# Substitutions in a minibinder for ferric uptake regulation protein

The target is bacterial ferric uptake regulation protein: MSRDRKAQKRSEEGRKVLFEHIKGKGLRWTQQRDAILKAFLHADAHLSAEELYGLVRKNCPEMGFATVYRCMNLFVEAGIAKERRFDEERVRYEPAVMAEHHDHLICTKCGRILEFEDERIEKLQESIAKAKGFCVTHHRMELYGLCPKCNNC

The starting minibinder is: NPPAEKEIKELNEILKKIDAKMYALVAIMKAYKGDERVIKAANEIADELDNMQKIAFKLKREAEARQ

This is the structural model for those sequences.
């Protein structure tokens, strides 16, 4: 399945999940919620509420930050987003609908998260696990350091 | 059109103040996350700020059309 078809399918599934969740809570589908959902799923990145607000305001200058924040909490409740906290001051949100596995590079200074996937790493992990008799069901790998903007190298 | 320009400037200042209050409200919602009474009140205030922002943007667009 191509990347464009995967992104479109994720957006369609996300809208279905949100619609059913909203309906179950007695909430209304609003243009504000739709705009935030679209921006979140199309970005397909690890975003803070502030970063998502900046993206949404480009096309919806009437959008308020409290509205974006409340909507992200709704997406977490609905299972559309997963909340990720790596320190006390920063919370980031990643898509949870039809999510693909990705390993993470995390900047300890600014909190930037870069996704990566490398087949060589996957094969090495499988080889080690097999040699020790494990049947691996899933894994997560996080590398912490400084991003290009924050490092002095 | 000087009257429209003054109105637009005043509306921009109002919008900046509303935006600042939105940020303050989010800070309150984070600090009192387990308190249902505080969160309910915060959500009601956020709805009113959204409405005021919508009205201010509408008035701004109307003033811009008169320039």

Every structure here is computed, and every gain, loss or unchanged result is a prediction rather than a measurement.

## Around the target's Tyr69 and Arg70

The first trial makes two substitutions in the binder, Asp19Gln and Met29Trp, and predicted binding is far weaker. In the starting design, both positions lie on helix 1, where Asp19 hydrogen-bonds to the target's Tyr53 and Met29 rests against its Tyr69 and Arg70. The variant cannot be placed reliably on the target. The lost charge or the bulky new ring could be responsible, and the starting design remains the current lead.

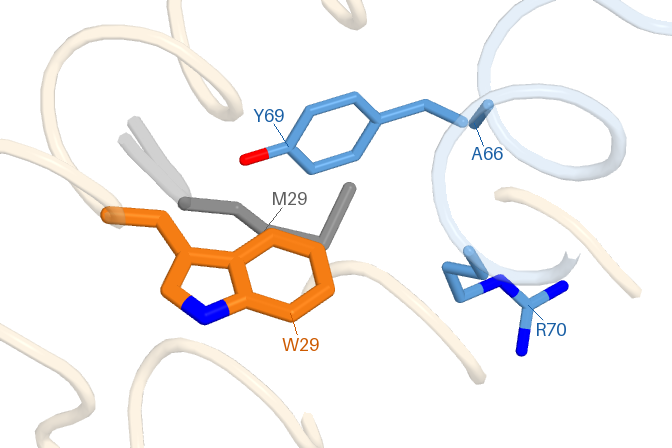
Met29Trp is overlaid on the earlier pose, with the old side chain gray, the new one orange and the target's Ala66, Tyr69 and Arg70 blue. The close-ups each come from a single predicted structure, whose polar contacts are dashed; the description keeps to bonds found in a majority of the models.

Asp47Thr, on binder helix 2, is far inferior by the score. Asp47 forms a salt bridge with the target's Arg70, which neutral threonine cannot do, and no dependable binding geometry emerges. The charge pair probably matters, though threonine's branched side chain is also a poor fit for helices.

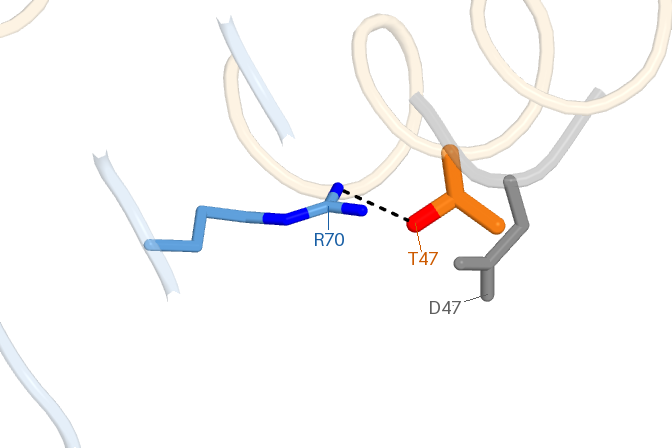
Asp47Thr is shown beside the target's Arg70.

Pairing Met22Leu with Val26Met on helix 1 weakens predicted binding. In the current lead, Met22 lies against the target's Gly64 and Ala66, while Val26 nestles among its Phe65, Ala66 and Tyr69. Both replacements are still hydrophobic, so shape may be the problem, but the variant's placement is uncertain and neither substitution can be blamed alone.

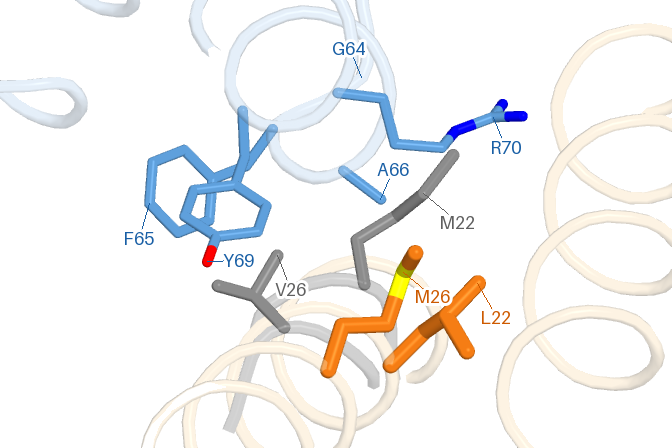
Val26Met and Met22Leu are overlaid on the earlier pose near the target's Gly64, Phe65, Ala66, Tyr69 and Arg70.

With Asn43Asp on helix 2, predicted binding becomes much weaker. Asn43 only grazes the target's Arg70. A negative charge near an arginine might seem helpful, yet the variant has no convincing bound arrangement, and so light a contact does not explain so large a loss.

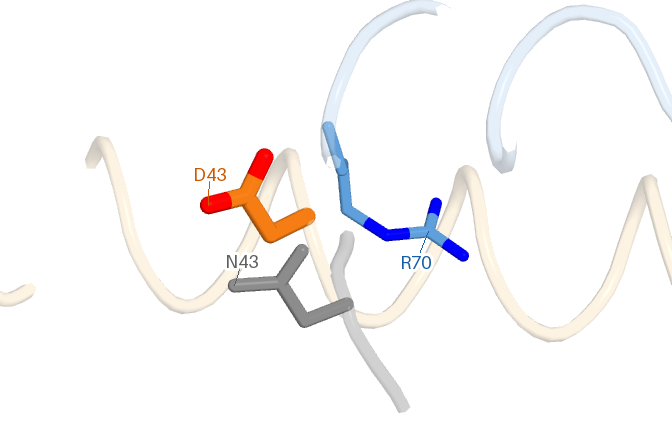
Asn43Asp appears next to the target's Arg70.

The next trial combines Asn43Asp with Lys54Glu and is far inferior to the current lead by the score. Lys54, also on helix 2, just brushes the target's Glu62, so a glutamate could introduce repulsion. There is no reliable complex in which to check this, and Asn43Asp already causes a large loss by itself.

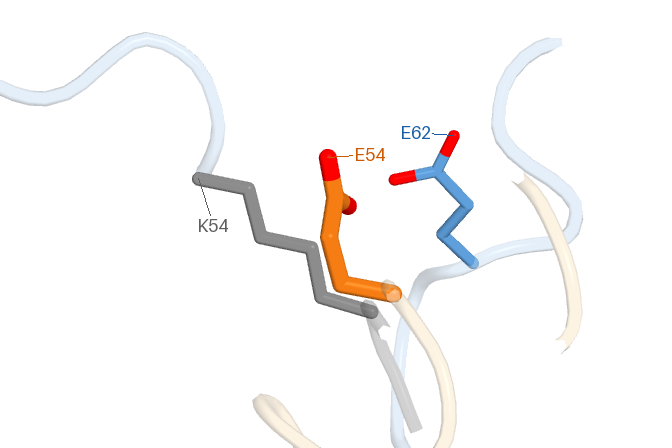
Lys54Glu is superimposed on the earlier pose beside the target's Glu62.

Met29Arg makes predicted binding far weaker. The binder's methionine offers a flexible, nonpolar surface to the target's Tyr69 and Arg70, whereas arginine would bring a positive charge close to Arg70. Repulsion is a plausible cause, although the variant's own contacts remain uncertain.

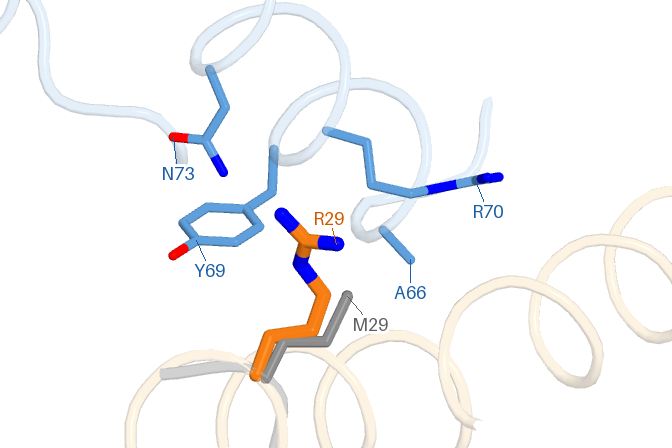
Met29Arg is laid onto the earlier pose among the target's Ala66, Tyr69, Arg70 and Asn73.

## The target's Gly64 and the margins of the interface

Gln53Ser, on binder helix 2, proves much inferior by the score. The glutamine reaches across to hydrogen-bond with the backbone of the target's Gly64, in a loop. Serine is also polar but may be too short to engage that loop, and the prediction settles on no trustworthy placement.

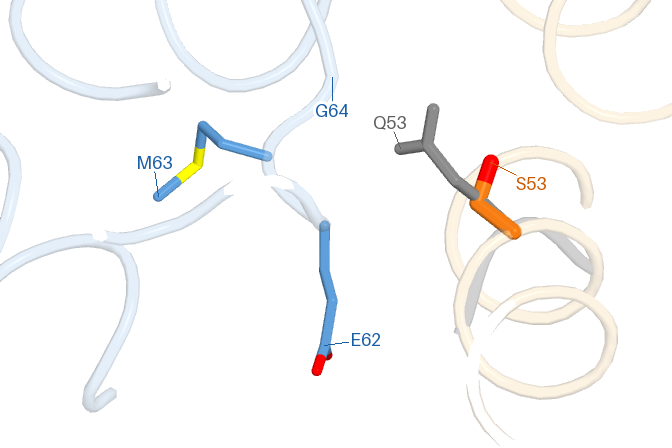
Gln53Ser is overlaid on the earlier pose by the target's Glu62, Met63 and Gly64.

Predicted binding is also far weaker with Met22Arg. The binder's Met22 sits against the target's Gly64 and Ala66, small residues that offer no opposite charge. A long, charged side chain is probably hard to accommodate there, though the modelled complex is too uncertain to confirm it.

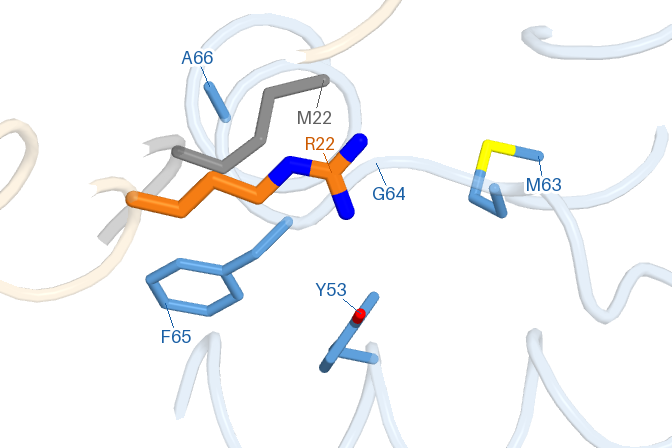
Met22Arg is shown with the target's Tyr53, Met63, Gly64, Phe65 and Ala66.

Asn43Gly gives a design that is far inferior by the score. It removes the side chain from a binder residue that only skims the target's Arg70, and leaves no well-defined complex. Glycine may loosen helix 2, but that would not account for the earlier loss with aspartate, so something particular to asparagine may be involved.

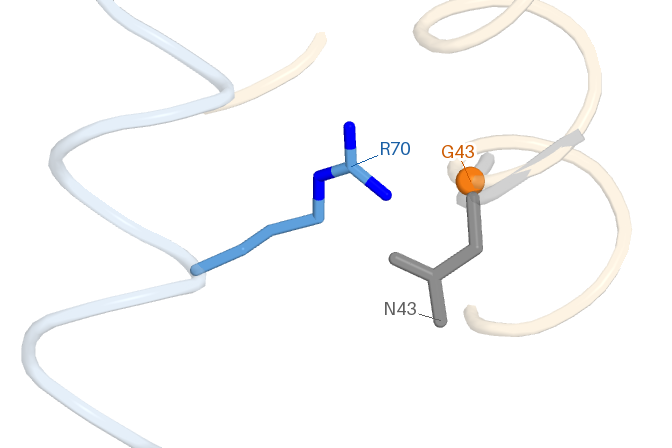
Asn43Gly is superimposed on the earlier pose near the target's Arg70.

Lys21Gly, on helix 1, strengthens predicted binding and is carried forward in the current lead. Neither the lysine nor the glycine keeps up any contact with the target, so direct contacts do not explain the gain. An indirect effect on how the helix sits is possible.

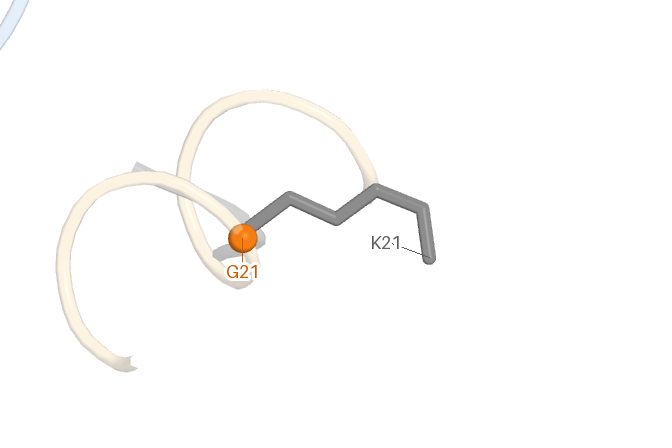
Lys21Gly is shown with no target residue close enough to draw.

On this new background, Asn43Ser leaves predicted binding much weaker. In the current lead, the backbone of Asn43 hydrogen-bonds to the target's Arg70. Serine has the same backbone atoms, yet the variant cannot be positioned with confidence. Being small and polar is apparently not enough at this position.

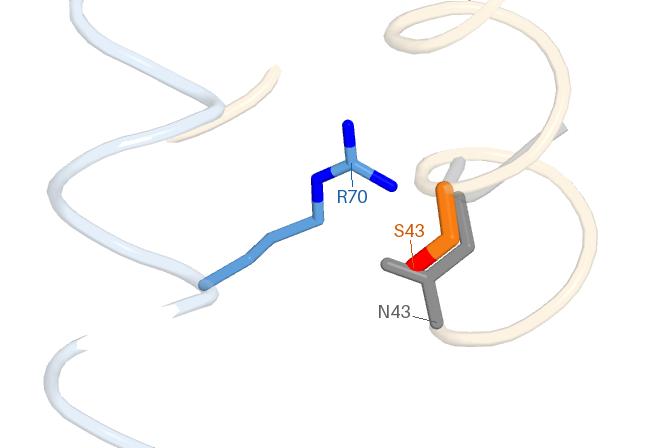
Asn43Ser is laid onto the earlier pose beside the target's Arg70.

## The target's aromatic patch and the loop at Pro61

Tyr23Phe leaves predicted binding essentially unchanged. On binder helix 1, either ring lies against the target's Tyr53 and Phe65, which suggests that the aromatic surface does the work and the hydroxyl adds little. The current lead keeps Tyr23.

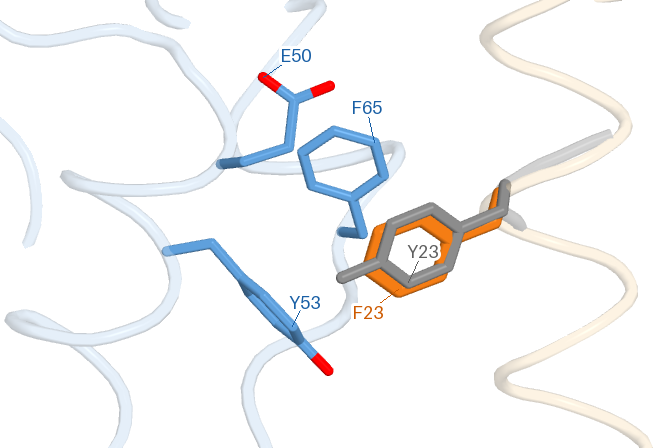
Tyr23Phe faces the target's Glu50, Tyr53 and Phe65.

Together, Met22Gly and Phe57Trp are superior by the score, and both join the current lead. Before the change, Met22 rests on the target's Ala66, whereas Gly22 makes only glancing contact with Phe65 and Ala66. On helix 2, Trp57 covers the target's Pro61 and Glu62 as phenylalanine does, but with a broader ring.

Nearby, the binder's Gln53 moves its hydrogen bond from the backbone of the target's Gly64 to that of Glu62 and settles against that residue, while the binder's Arg61 loses its salt bridge to Glu62. More aromatic surface, less bulk at position 22, or both could explain the gain.

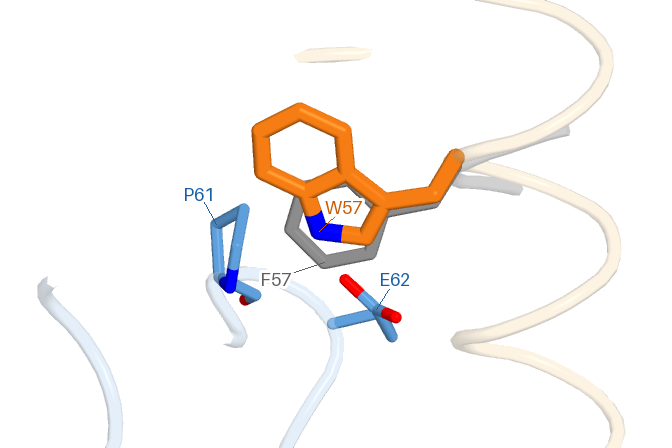
Phe57Trp is shown against the target's Pro61 and Glu62.

Gln53Asp sharply weakens predicted binding. It replaces the binder's glutamine, which leans on the target's Glu62 and bonds to its backbone, with a shorter, negatively charged residue. No credible bound structure results. As with serine, reach may be lacking, and repulsion from Glu62 could add to the cost.

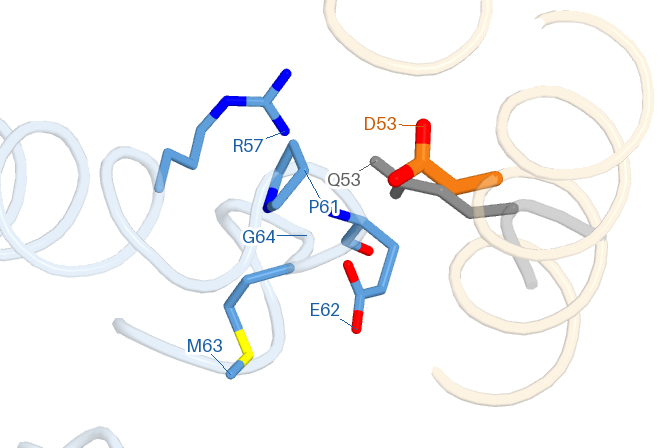
Gln53Asp appears with the target's Arg57, Pro61, Glu62, Met63 and Gly64.

The Trp57Met variant is inferior by the score. Methionine still lies against the target's Pro61 and Glu62, and the binder even gains a hydrogen bond from Gln53 to the Pro61 backbone and recovers the salt bridge from Arg61 to Glu62. These additions do not make up the difference, suggesting that a broad, flat ring suits this loop better than a thin, flexible chain.

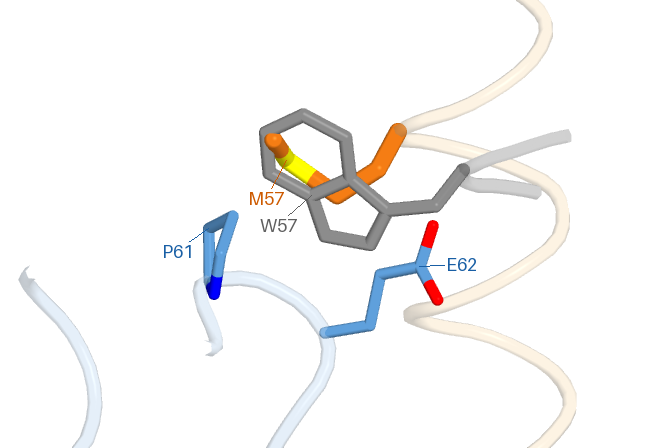
Trp57Met sits beside the target's Pro61 and Glu62.

## From the target's Arg70 across to Met63

Predicted binding is weaker with Met29Val. Where the binder's methionine spans the target's Tyr69 and Arg70, valine scarcely reaches Tyr69. Elsewhere, Asp19 gains packing against the target's Tyr53, and Gln53 bonds to the backbone of the target's Met63, without offsetting the loss. Together with the arginine result, this points to a need for both length and nonpolar character at position 29.

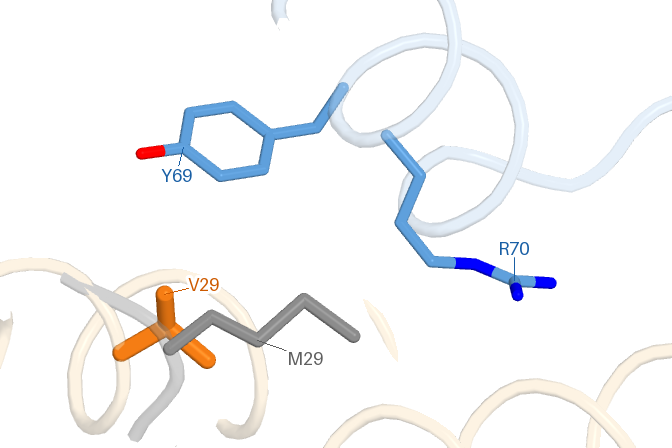
Met29Val is shown with the target's Tyr69 and Arg70.

Asp47Arg comes out inferior by the score. The salt bridge to the target's Arg70 gives way to positive charges close together, a likely penalty. The binder's Asp50 also loses a salt bridge to Arg70 while gaining a hydrogen bond to the target's Gln32. Meanwhile, Asn43 gains a hydrogen bond to Arg70, and Gln53 switches from the target's backbone at Glu62 to that at Met63. Like threonine, arginine lacks the negative charge that this position seems to need.

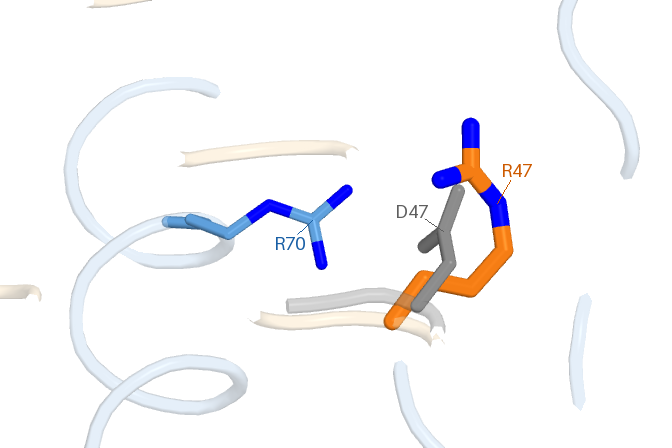
Asp47Arg is drawn next to the target's Arg70.

With Asn43Phe, predicted binding is far weaker. Asn43 makes only slight contact with the target's Arg70 in the current lead, and the aromatic variant finds no reliable placement. Acidic, tiny, polar and bulky replacements all cost heavily here, for reasons the contacts do not reveal.

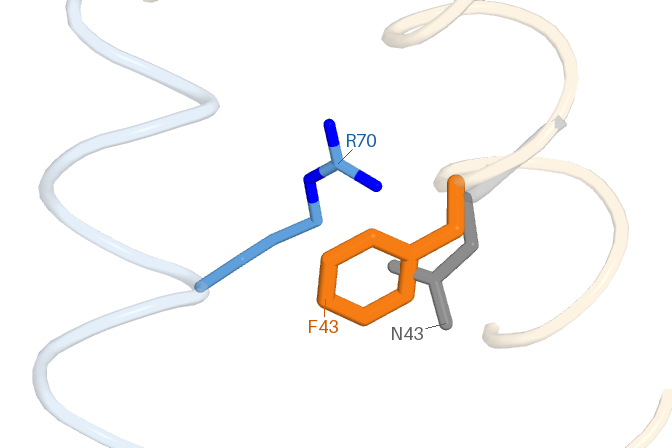
Asn43Phe is overlaid on the earlier pose near the target's Arg70.

Gln53Leu gives stronger predicted binding and becomes part of the current lead. Leucine gives up the hydrogen bond to the backbone of the target's Glu62 but fits against both Glu62 and Met63. The binder's Asp50 trades its salt bridge with Arg70 for hydrogen bonds to the target's Gln32 and Gly64 backbone, and Asp19 gains packing against the target's Tyr53. Given the losses with serine and aspartate, binder position 53 seems to need enough uncharged bulk to meet the loop more than it needs a hydrogen bond.

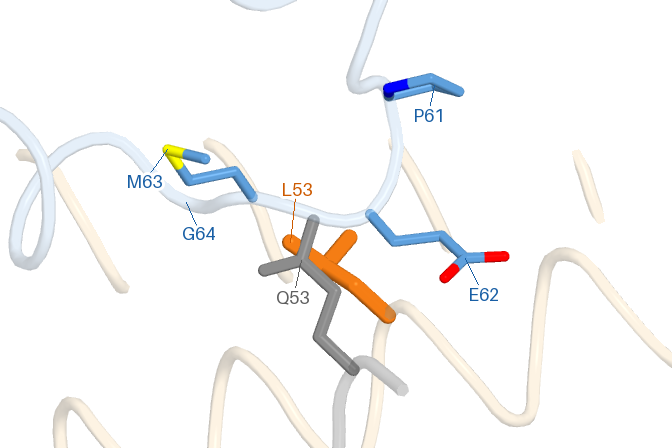
Gln53Leu is shown along the target's Pro61, Glu62, Met63 and Gly64.

## The interface as a whole

The best design overall carries Lys21Gly, Met22Gly, Gln53Leu and Phe57Trp. It is far superior to the start by the score, and its interface is predicted with confidence.

Its sequence is: NPPAEKEIKELNEILKKIDAGGYALVAIMKAYKGDERVIKAANEIADELDNMLKIAWKLKREAEARQ

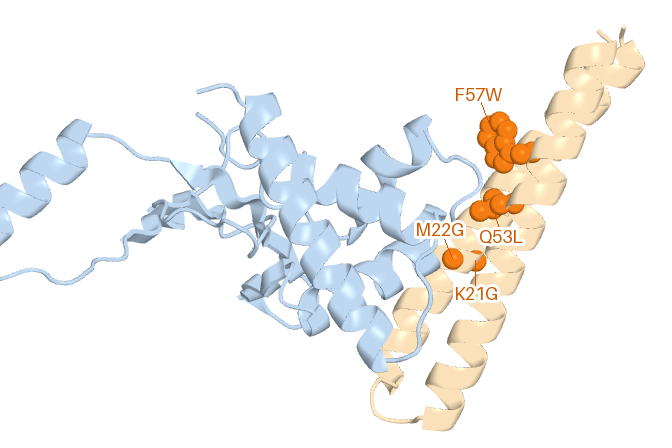
The whole final complex has the target in pale blue and the binder in pale orange, with side chains that differ from the start as orange spheres.

On binder helix 1, the predictions favor a largely nonpolar face: an aromatic ring at position 23 for the target's Tyr53 and Phe65, and a long, uncharged methionine at 29 for its Tyr69 and Arg70. Val26 fits between them, Lys30 leans on the target's Tyr69, and Asp19 meets the target's Tyr53 and forms a salt bridge with its Arg57, although none of these three is tested alone. Glycine is favored at 21 for unclear reasons, while glycine at 22 is tested only alongside Trp57.

On helix 2, the predictions favor an aspartate at 47 opposite the target's Arg70, a leucine at 53 against its Glu62 and Met63, and a broad aromatic at 57, where tryptophan covers Pro61 and Glu62 and hydrogen-bonds to the Pro61 backbone. Asp50, never varied, supplies hydrogen bonds to the target's Gln32, Thr67 and Gly64 backbone.

The predictions argue against arginine at binder positions 22, 29 and 47, against short side chains at 29 and 53, and against giving up the ring at 57. They also favor keeping Asn43, since every replacement tried there is costly despite its modest contact with the target.